# Designing a nanobody against holo-[acyl-carrier-protein] synthase

The target is holo-[acyl-carrier-protein] synthase from the FCB group: MVPAVRCGVDMITVGRMALAADRSGQRFLRRIFTDAELACAGVPSLLAVRFAAKEAFFKALGTGLAGGVRWHDFSLPSCDDSSCEPLITGRSLELLNGRRVLASVSSTSEVAIAVVFLEGSGVNQ

The starting nanobody, numbered sequentially like the target: DVQLQESGGGLVQAGGSLRLSCAASGSDTNPLFWGWWRQAPGKEREFVARIVFGESIMLADSVKGRFTISIDSAENTLALQMNRLKPEDTAVYYCFAENGDEYWGQGTQVTVSS

Folding the sequences together gives this model.
Amino acid sequence: MVPAVRCGVDMITVGRMALAADRSGQRFLRRIFTDAELACAGVPSLLAVRFAAKEAFFKALGTGLAGGVRWHDFSLPSCDDSSCEPLITGRSLELLNGRRVLASVSSTSEVAIAVVFLEGSGVNQ
Amino acid sequence: DVQLQESGGGLVQAGGSLRLSCAASGSDTNPLFWGWWRQAPGKEREFVARIVFGESIMLADSVKGRFTISIDSAENTLALQMNRLKPEDTAVYYCFAENGDEYWGQGTQVTVSS
């Protein structure tokens, strides 16, 4: 069986994310970001890559926010810039249906980008 | 609170085009998250498109290549350009916005006939 591979990509300007965070306050940010992700809020590029990664994941999943999918379903909880191990929960985990998630992020002071791959592997480890 | 008003719905032949608009008023006339959902009779409301921070765009797979979402910043309106419409696009289209709370318009009917 050839595994099905899905890919999503998203890009956001770091300044736009910082401005949105400043305007919208903590309630809005908590709707999008988990507490672990918000621990990186003092570094705008790290917040921006997490947003881009969520968008990339939902694009790859193909459902957007339909069917009970929530922003918190995808999380990059470590502020360590060498780690890109997402935590998948909720309805998104069900829709993932055992597929592997691979994520990569990069940023400058101005732009953040994220790429997410979903790989269908069947039942193997 | 935020009030959302849709316009532009109507009856169109298959293959035709419509442009929906949504105006935001009240406490937030320039929502950071807004988009479109639709609901066909007897079905659940389904995602169509959204734009976040004025630059991050997501479209449902079923409408990619046919629908375009945009913001007219001069008029603070969200637009959905719908091209090559199909009978399965028939639904009530709802504007939604998000800034801590979710806000929904009353909906506008789009009917695509063959």

All structures here are computed, and every effect on binding is a judgment from a modelled interface, not a measurement.

1. S56T, in CDR2, is predicted to bind worse. The serine hydrogen-bonds to target D10 and E55 and rests against target F51. With threonine the complex cannot be modelled reliably, so its contacts are unknown. The hydroxyl is still there, which suggests that the added methyl fits poorly in this polar niche.

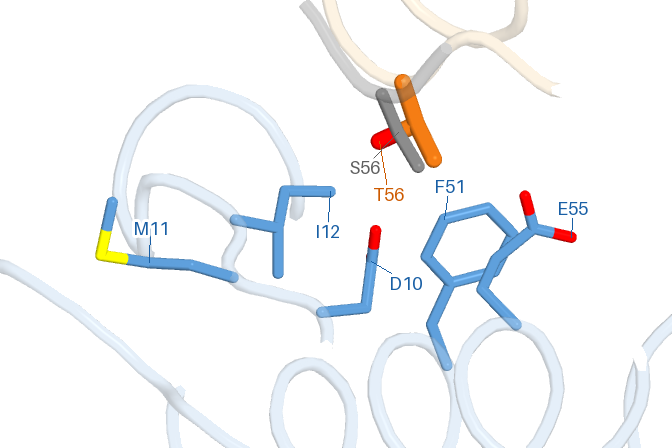
S56T near target D10, F51 and E55, with the old side chain gray, the new one orange and target residues blue. The close-ups each come from a single predicted structure, whose polar contacts are dashed; the description keeps to bonds found in a majority of the models.

2. M58N, also in CDR2, leaves computed binding about where it was. Methionine lies across target E55, F58, K59 and G64. Asparagine stays against K59 and hydrogen-bonds to target E55, while framework residues pick up target G62 and A66. These gains may offset the lost nonpolar surface. The starting design remains the current lead.

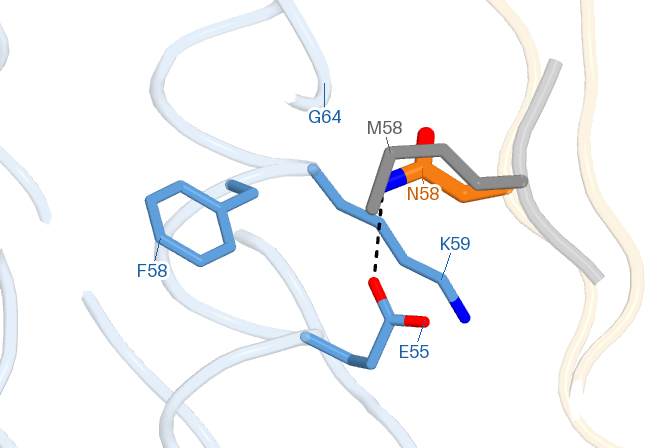
M58N beside target E55, F58, K59 and G64.

3. With E55R in CDR2, computed binding goes down sharply. The binder's glutamate forms a salt bridge with target R16, hydrogen-bonds to T13 and touches I12. The arginine variant finds no dependable binding mode, plausibly because it brings a bulky positive side chain up to the positive R16.

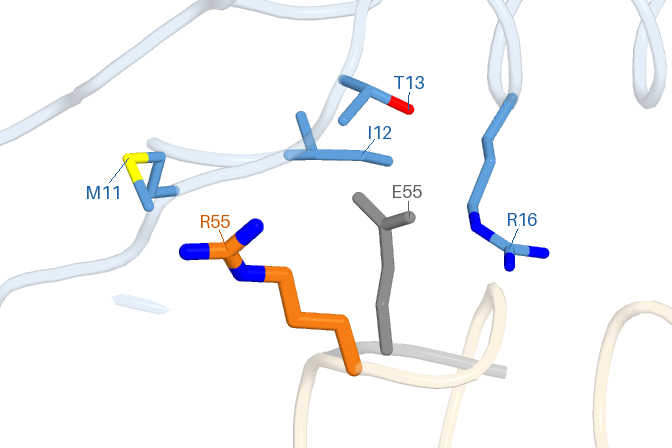
E55R near target I12, T13 and R16.

4. F33L, in CDR1, is predicted to be beneficial and becomes the current lead. Phenylalanine contacts target F28, I32 and W71, whereas leucine keeps only W71. Losing contacts does not explain a gain, though a smaller, more flexible side chain may sit more comfortably at this aromatic patch.

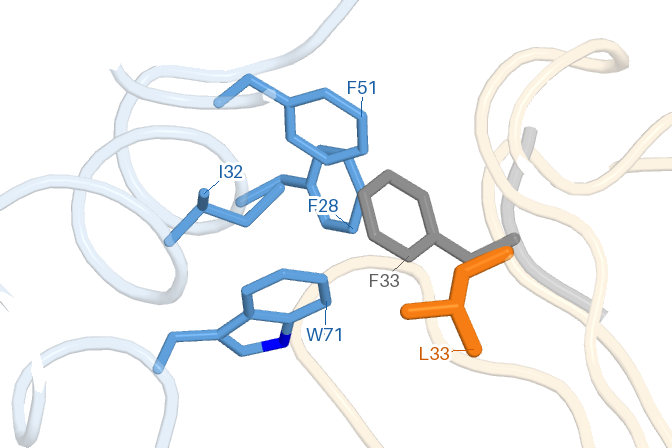
F33L among target F28, I32, F51 and W71.

5. R50K/N99Q/G100K ranks worse than the current lead. In CDR2, lysine preserves the salt bridge to target E55 but lacks the arginine's contact with target W71. The CDR3 residues at 99 and 100 go from grazing the target to making backbone hydrogen bonds with its R31. Meanwhile CDR2 loses contacts with target T13, F51 and K59. That loosening may outweigh the new bonds, but no single change can be blamed.

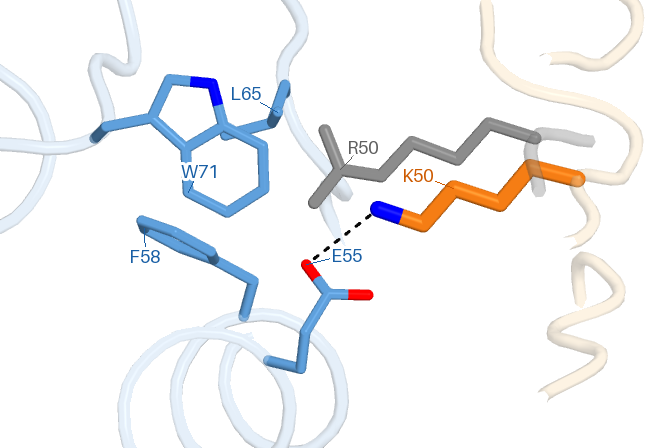
R50K with target E55, F58, L65 and W71.

6. L32I/V52T/G54S is predicted to stabilize the complex, and all three changes are carried forward. The pose shifts. In CDR1, residue 32 leaves target A20 and S24, keeps F28, and now reaches target R31, I32 and W71. In CDR2, T52 holds the valine's contact with target F51, and S54 meets target I12, where glycine had no lasting contact. Binder D28 gains a salt bridge to target R31, and binder L33 and W37 engage the target loop at L65 and G64. Binder E55 gives up its hydrogen bonds to target T13, and R50 leaves target W71. Better seating on the hydrophobic patch is a reasonable inference, with the credit belonging to the set.

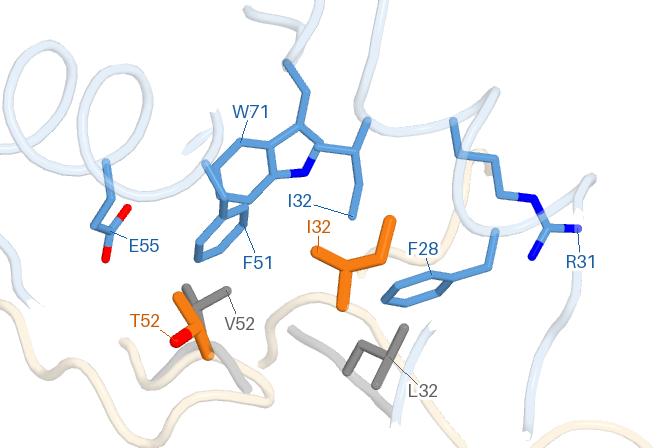
L32I and V52T near target F28, R31, I32, F51 and W71, with the old binder laid onto the new pose.

7. D28T/R50K/S56T is predicted to bind far worse. In CDR1, threonine forfeits the salt bridge to target R31. K50 still pairs with target E55 but loses the arginine's hold on the target loop at T63 and G64. T56 keeps target D10 but drops the serine's hydrogen bonds to E55 and K59. Binder W37 and F96 also lose loop contacts, and new CDR3 salt bridges to target R27 and R31 evidently do not compensate. S56T was unfavorable alone in variant 1, so it probably contributes.

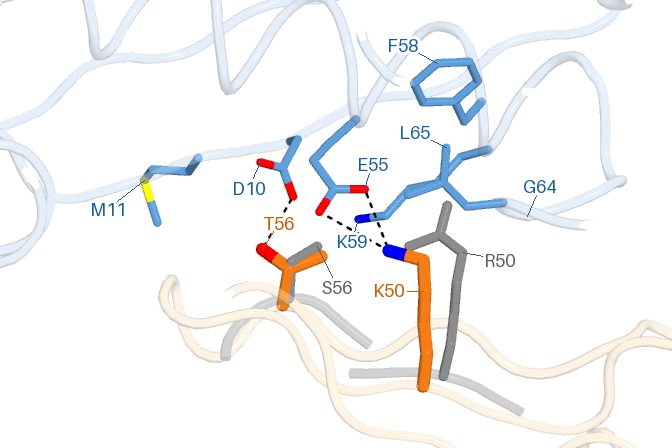
S56T and R50K near target D10, E55, K59 and G64.

8. For L33W/T52N/M58S, computed binding falls steeply. Tryptophan retains the leucine's contacts with target L65 and W71, adds F58 and hydrogen-bonds to target E55. N52 stays on target F51 and bonds to the same glutamate. S58, however, only brushes target K59, where methionine covered K59 and G62. Binder D28 loses target R31, and framework W37 and F47 lose G64. The large indole may push the partners apart, or the short serine may leave the loop unsupported; this variant cannot distinguish them.

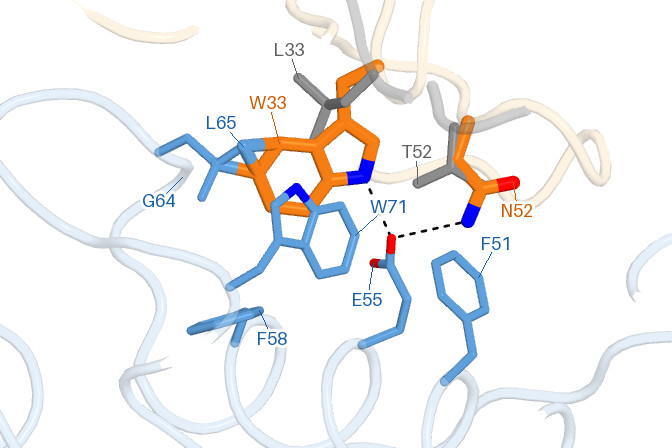
L33W and T52N near target F51, E55, F58, L65 and W71.

9. I32R/F53L/M58R is predicted to be strongly deleterious. In the current lead, binder I32 nestles among target F28, R31, I32 and W71. Binder F53, in CDR2, fills a pocket lined by target I12, M17, A20, F28 and F51, and M58 leans on target K59 and G62. The variant yields no trustworthy complex. Shrinking the pocket residue could be costly, as could placing arginines beside target R31 and K59.

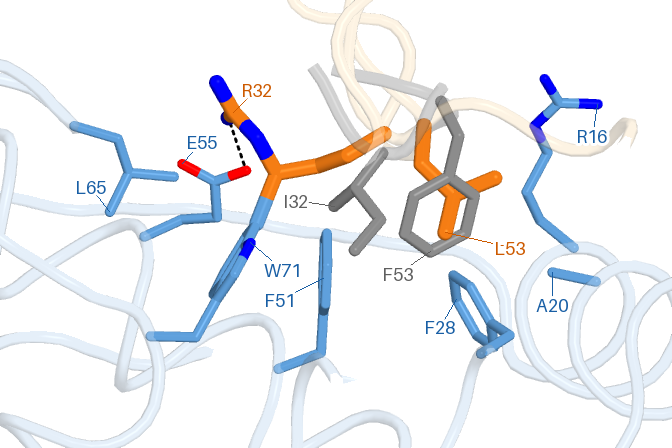
F53L and I32R near target R16, A20, F28, F51 and W71.

10. E55G/E98Q ranks better and takes over as the current lead. Glycine abandons the salt bridge to target R16 and makes no persistent contact. In CDR3, glutamine keeps the glutamate's hydrogen bond to target W71 and adds one to the backbone of V69, while binder R50 gains target L65. An amide can donate to a backbone carbonyl, which a carboxylate cannot, and glycine may ease the CDR2 turn. Either could explain the gain. The salt bridge is dispensable here, so variant 3 more likely suffered from arginine's charge or bulk.

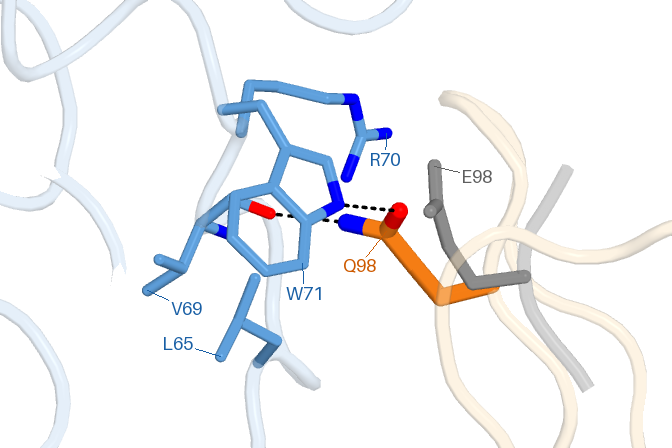
E98Q beside target L65, V69, R70 and W71.

11. I57L, in CDR2, is predicted to be neutral and is not kept. Both isomers only skim target K59, so rearranging the branch has little to act on.

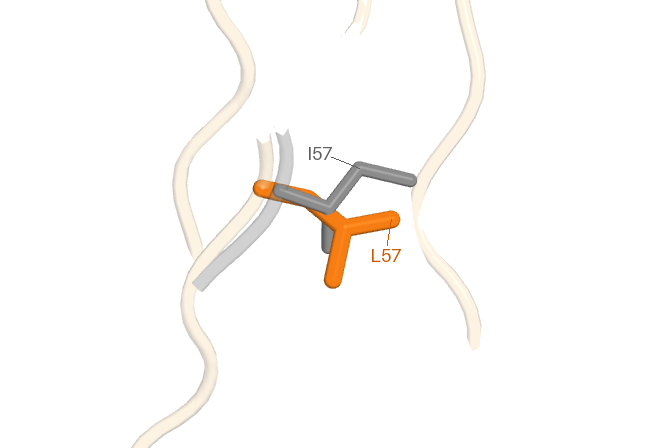
I57L, with no target residue close enough to be drawn.

12. S54D/M58I is predicted to destabilize the complex substantially. Aspartate keeps the serine's contact with target I12 and reaches R16, though without a salt bridge. Isoleucine retains target K59 but loses the methionine's G62. Binder F47 and R50 let go of target G64, and R50 also loses its bond to T63 and ends up near the like-charged target K59. New hydrogen bonds to target S24 and L65 appear insufficient. An unpaired charge against I12 and a branched residue beside the loop are both plausible causes.

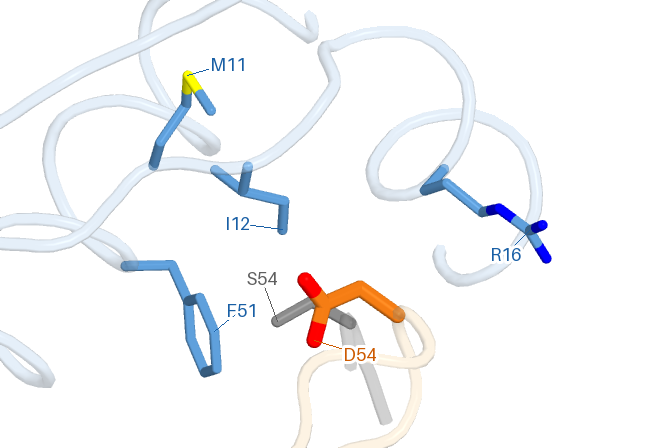
S54D near target M11, I12, R16 and F51.

13. T52N on its own ranks level with the current lead, which stays. Asparagine keeps the contact with target F51 and gains a hydrogen bond to target E55, but binder S56 loses its bond to that glutamate and L33 loses target L65. It looks like an even trade, and it points to L33W or M58S as the likelier source of the drop in variant 8.

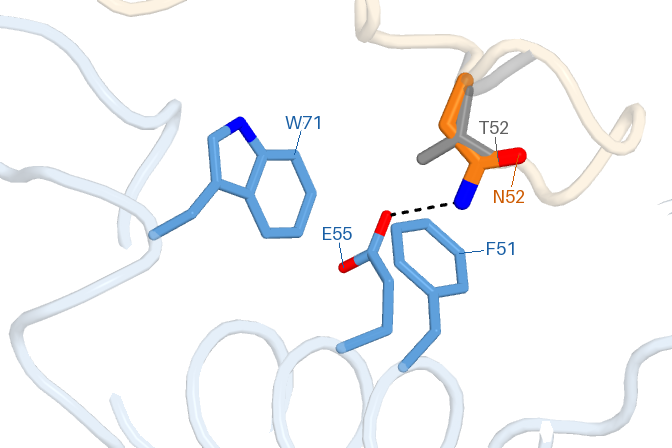
T52N beside target F51, E55 and W71.

14. Computed binding goes down heavily with F53D. The phenylalanine occupies the pocket of target I12, M17, A20, F28 and F51, and its backbone hydrogen-bonds to R16. With aspartate no convincing pose emerges. A short carboxylate would leave this greasy cavity largely empty and be expensive to strip of water.

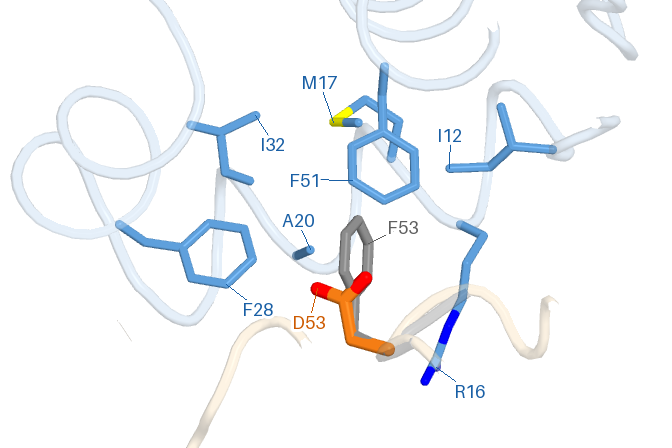
F53D near target I12, M17, A20, F28 and F51, with the variant laid onto the earlier design's pose.

15. M58F/Q98E is predicted to bind worse. Phenylalanine touches target K59 and G62, just as methionine does. Glutamate keeps target W71 but loses the backbone bond to V69, and nearby binder N99 and E102 lose contacts with target R31 and G68. The visible damage is all in CDR3, which fits a preference for the amide at 98, although M58F may share the cost.

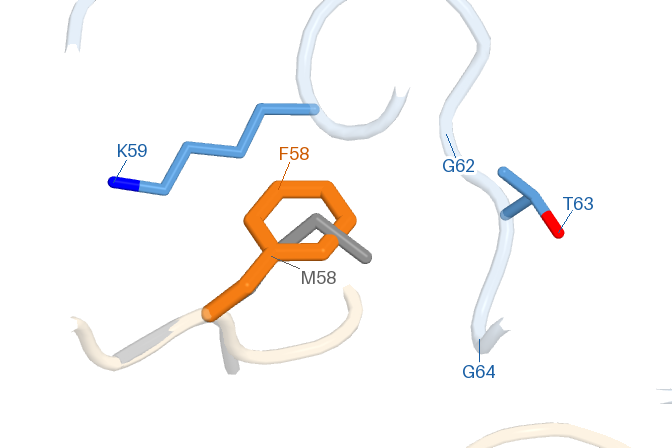
M58F beside target K59, G62, T63 and G64.

16. I57M makes no real difference to computed binding, and isoleucine stays. Methionine, like isoleucine and leucine before it, has only a glancing contact with target K59, so this side chain seems to lie outside the working interface.

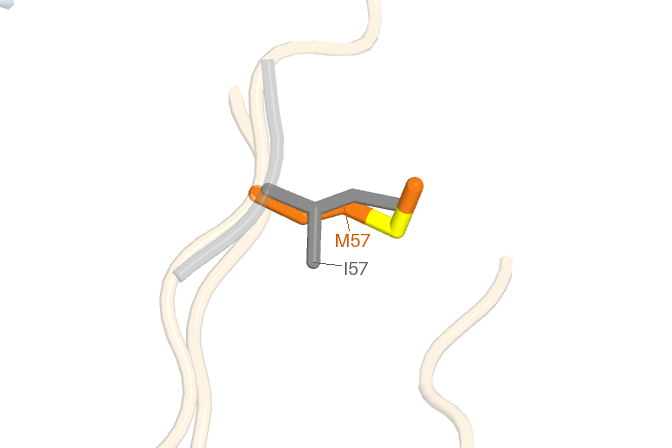
I57M, with no target residue near enough to be drawn.

17. F53L/S54I ranks far worse. Leucine keeps only target F28 from the phenylalanine's pocket. Isoleucine spreads from the serine's contact with target I12 to R16, M17, F28 and F51, largely taking over the site. Binder T52 gains target W71, but S56 loses its hydrogen bonds to target D10 and K59. Apparently, filling the pocket from the neighboring position pulls CDR2 out of register and does not replace the ring.

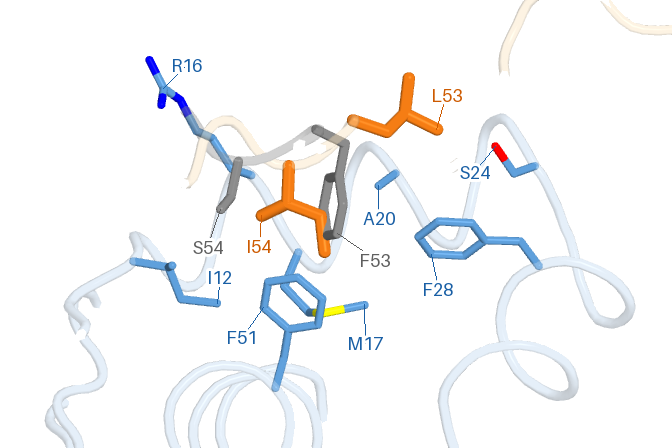
F53L and S54I among target I12, R16, M17, A20, F28 and F51.

The best design overall is variant 10, which carries L32I/F33L/V52T/G54S/E55G/E98Q. It is predicted to bind far better than the starting nanobody, with a confidently modelled interface.

Its sequence: DVQLQESGGGLVQAGGSLRLSCAASGSDTNPILWGWWRQAPGKEREFVARITFSGSIMLADSVKGRFTISIDSAENTLALQMNRLKPEDTAVYYCFAQNGDEYWGQGTQVTVSS

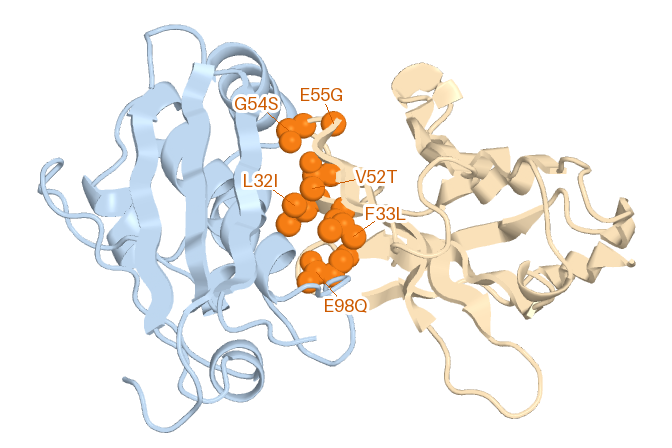
The whole final complex, with the target pale blue, the binder pale orange and the side chains that differ from the start as orange spheres.

Against this target, the predictions favor an aromatic anchor, binder F53, in the pocket of target I12, M17, A20, F28 and F51. Every variant that replaces it ranks far worse. Next to it they favor small residues: serine at 54, glycine at 55, and serine at 56 to hydrogen-bond with target D10, E55 and K59. In CDR1, medium aliphatic side chains at 32 and 33 suit the patch around target F28, L65 and W71, with binder D28 pairing with target R31.

The target loop from G62 to R70 is held by binder R50, which also pairs with target E55, along with M58, the aromatics W37, F47, F96 and W104, and hydrogen bonds from CDR3. An amide at 98 appears to suit the target backbone there, though that preference, like those at 28, 32, 50 and 54 and for glycine at 55, rests on combined changes. Position 57 tolerates leucine or methionine, and 52 tolerates asparagine, as does 58 in the starting design.

The predictions argue against a charge in the anchor pocket, arginine facing target R16, threonine at 56 and, less certainly, large aromatics at 33. Added contacts tend not to help computed binding when they come at the expense of the grip on the target loop or the hydrogen bonds of binder S56.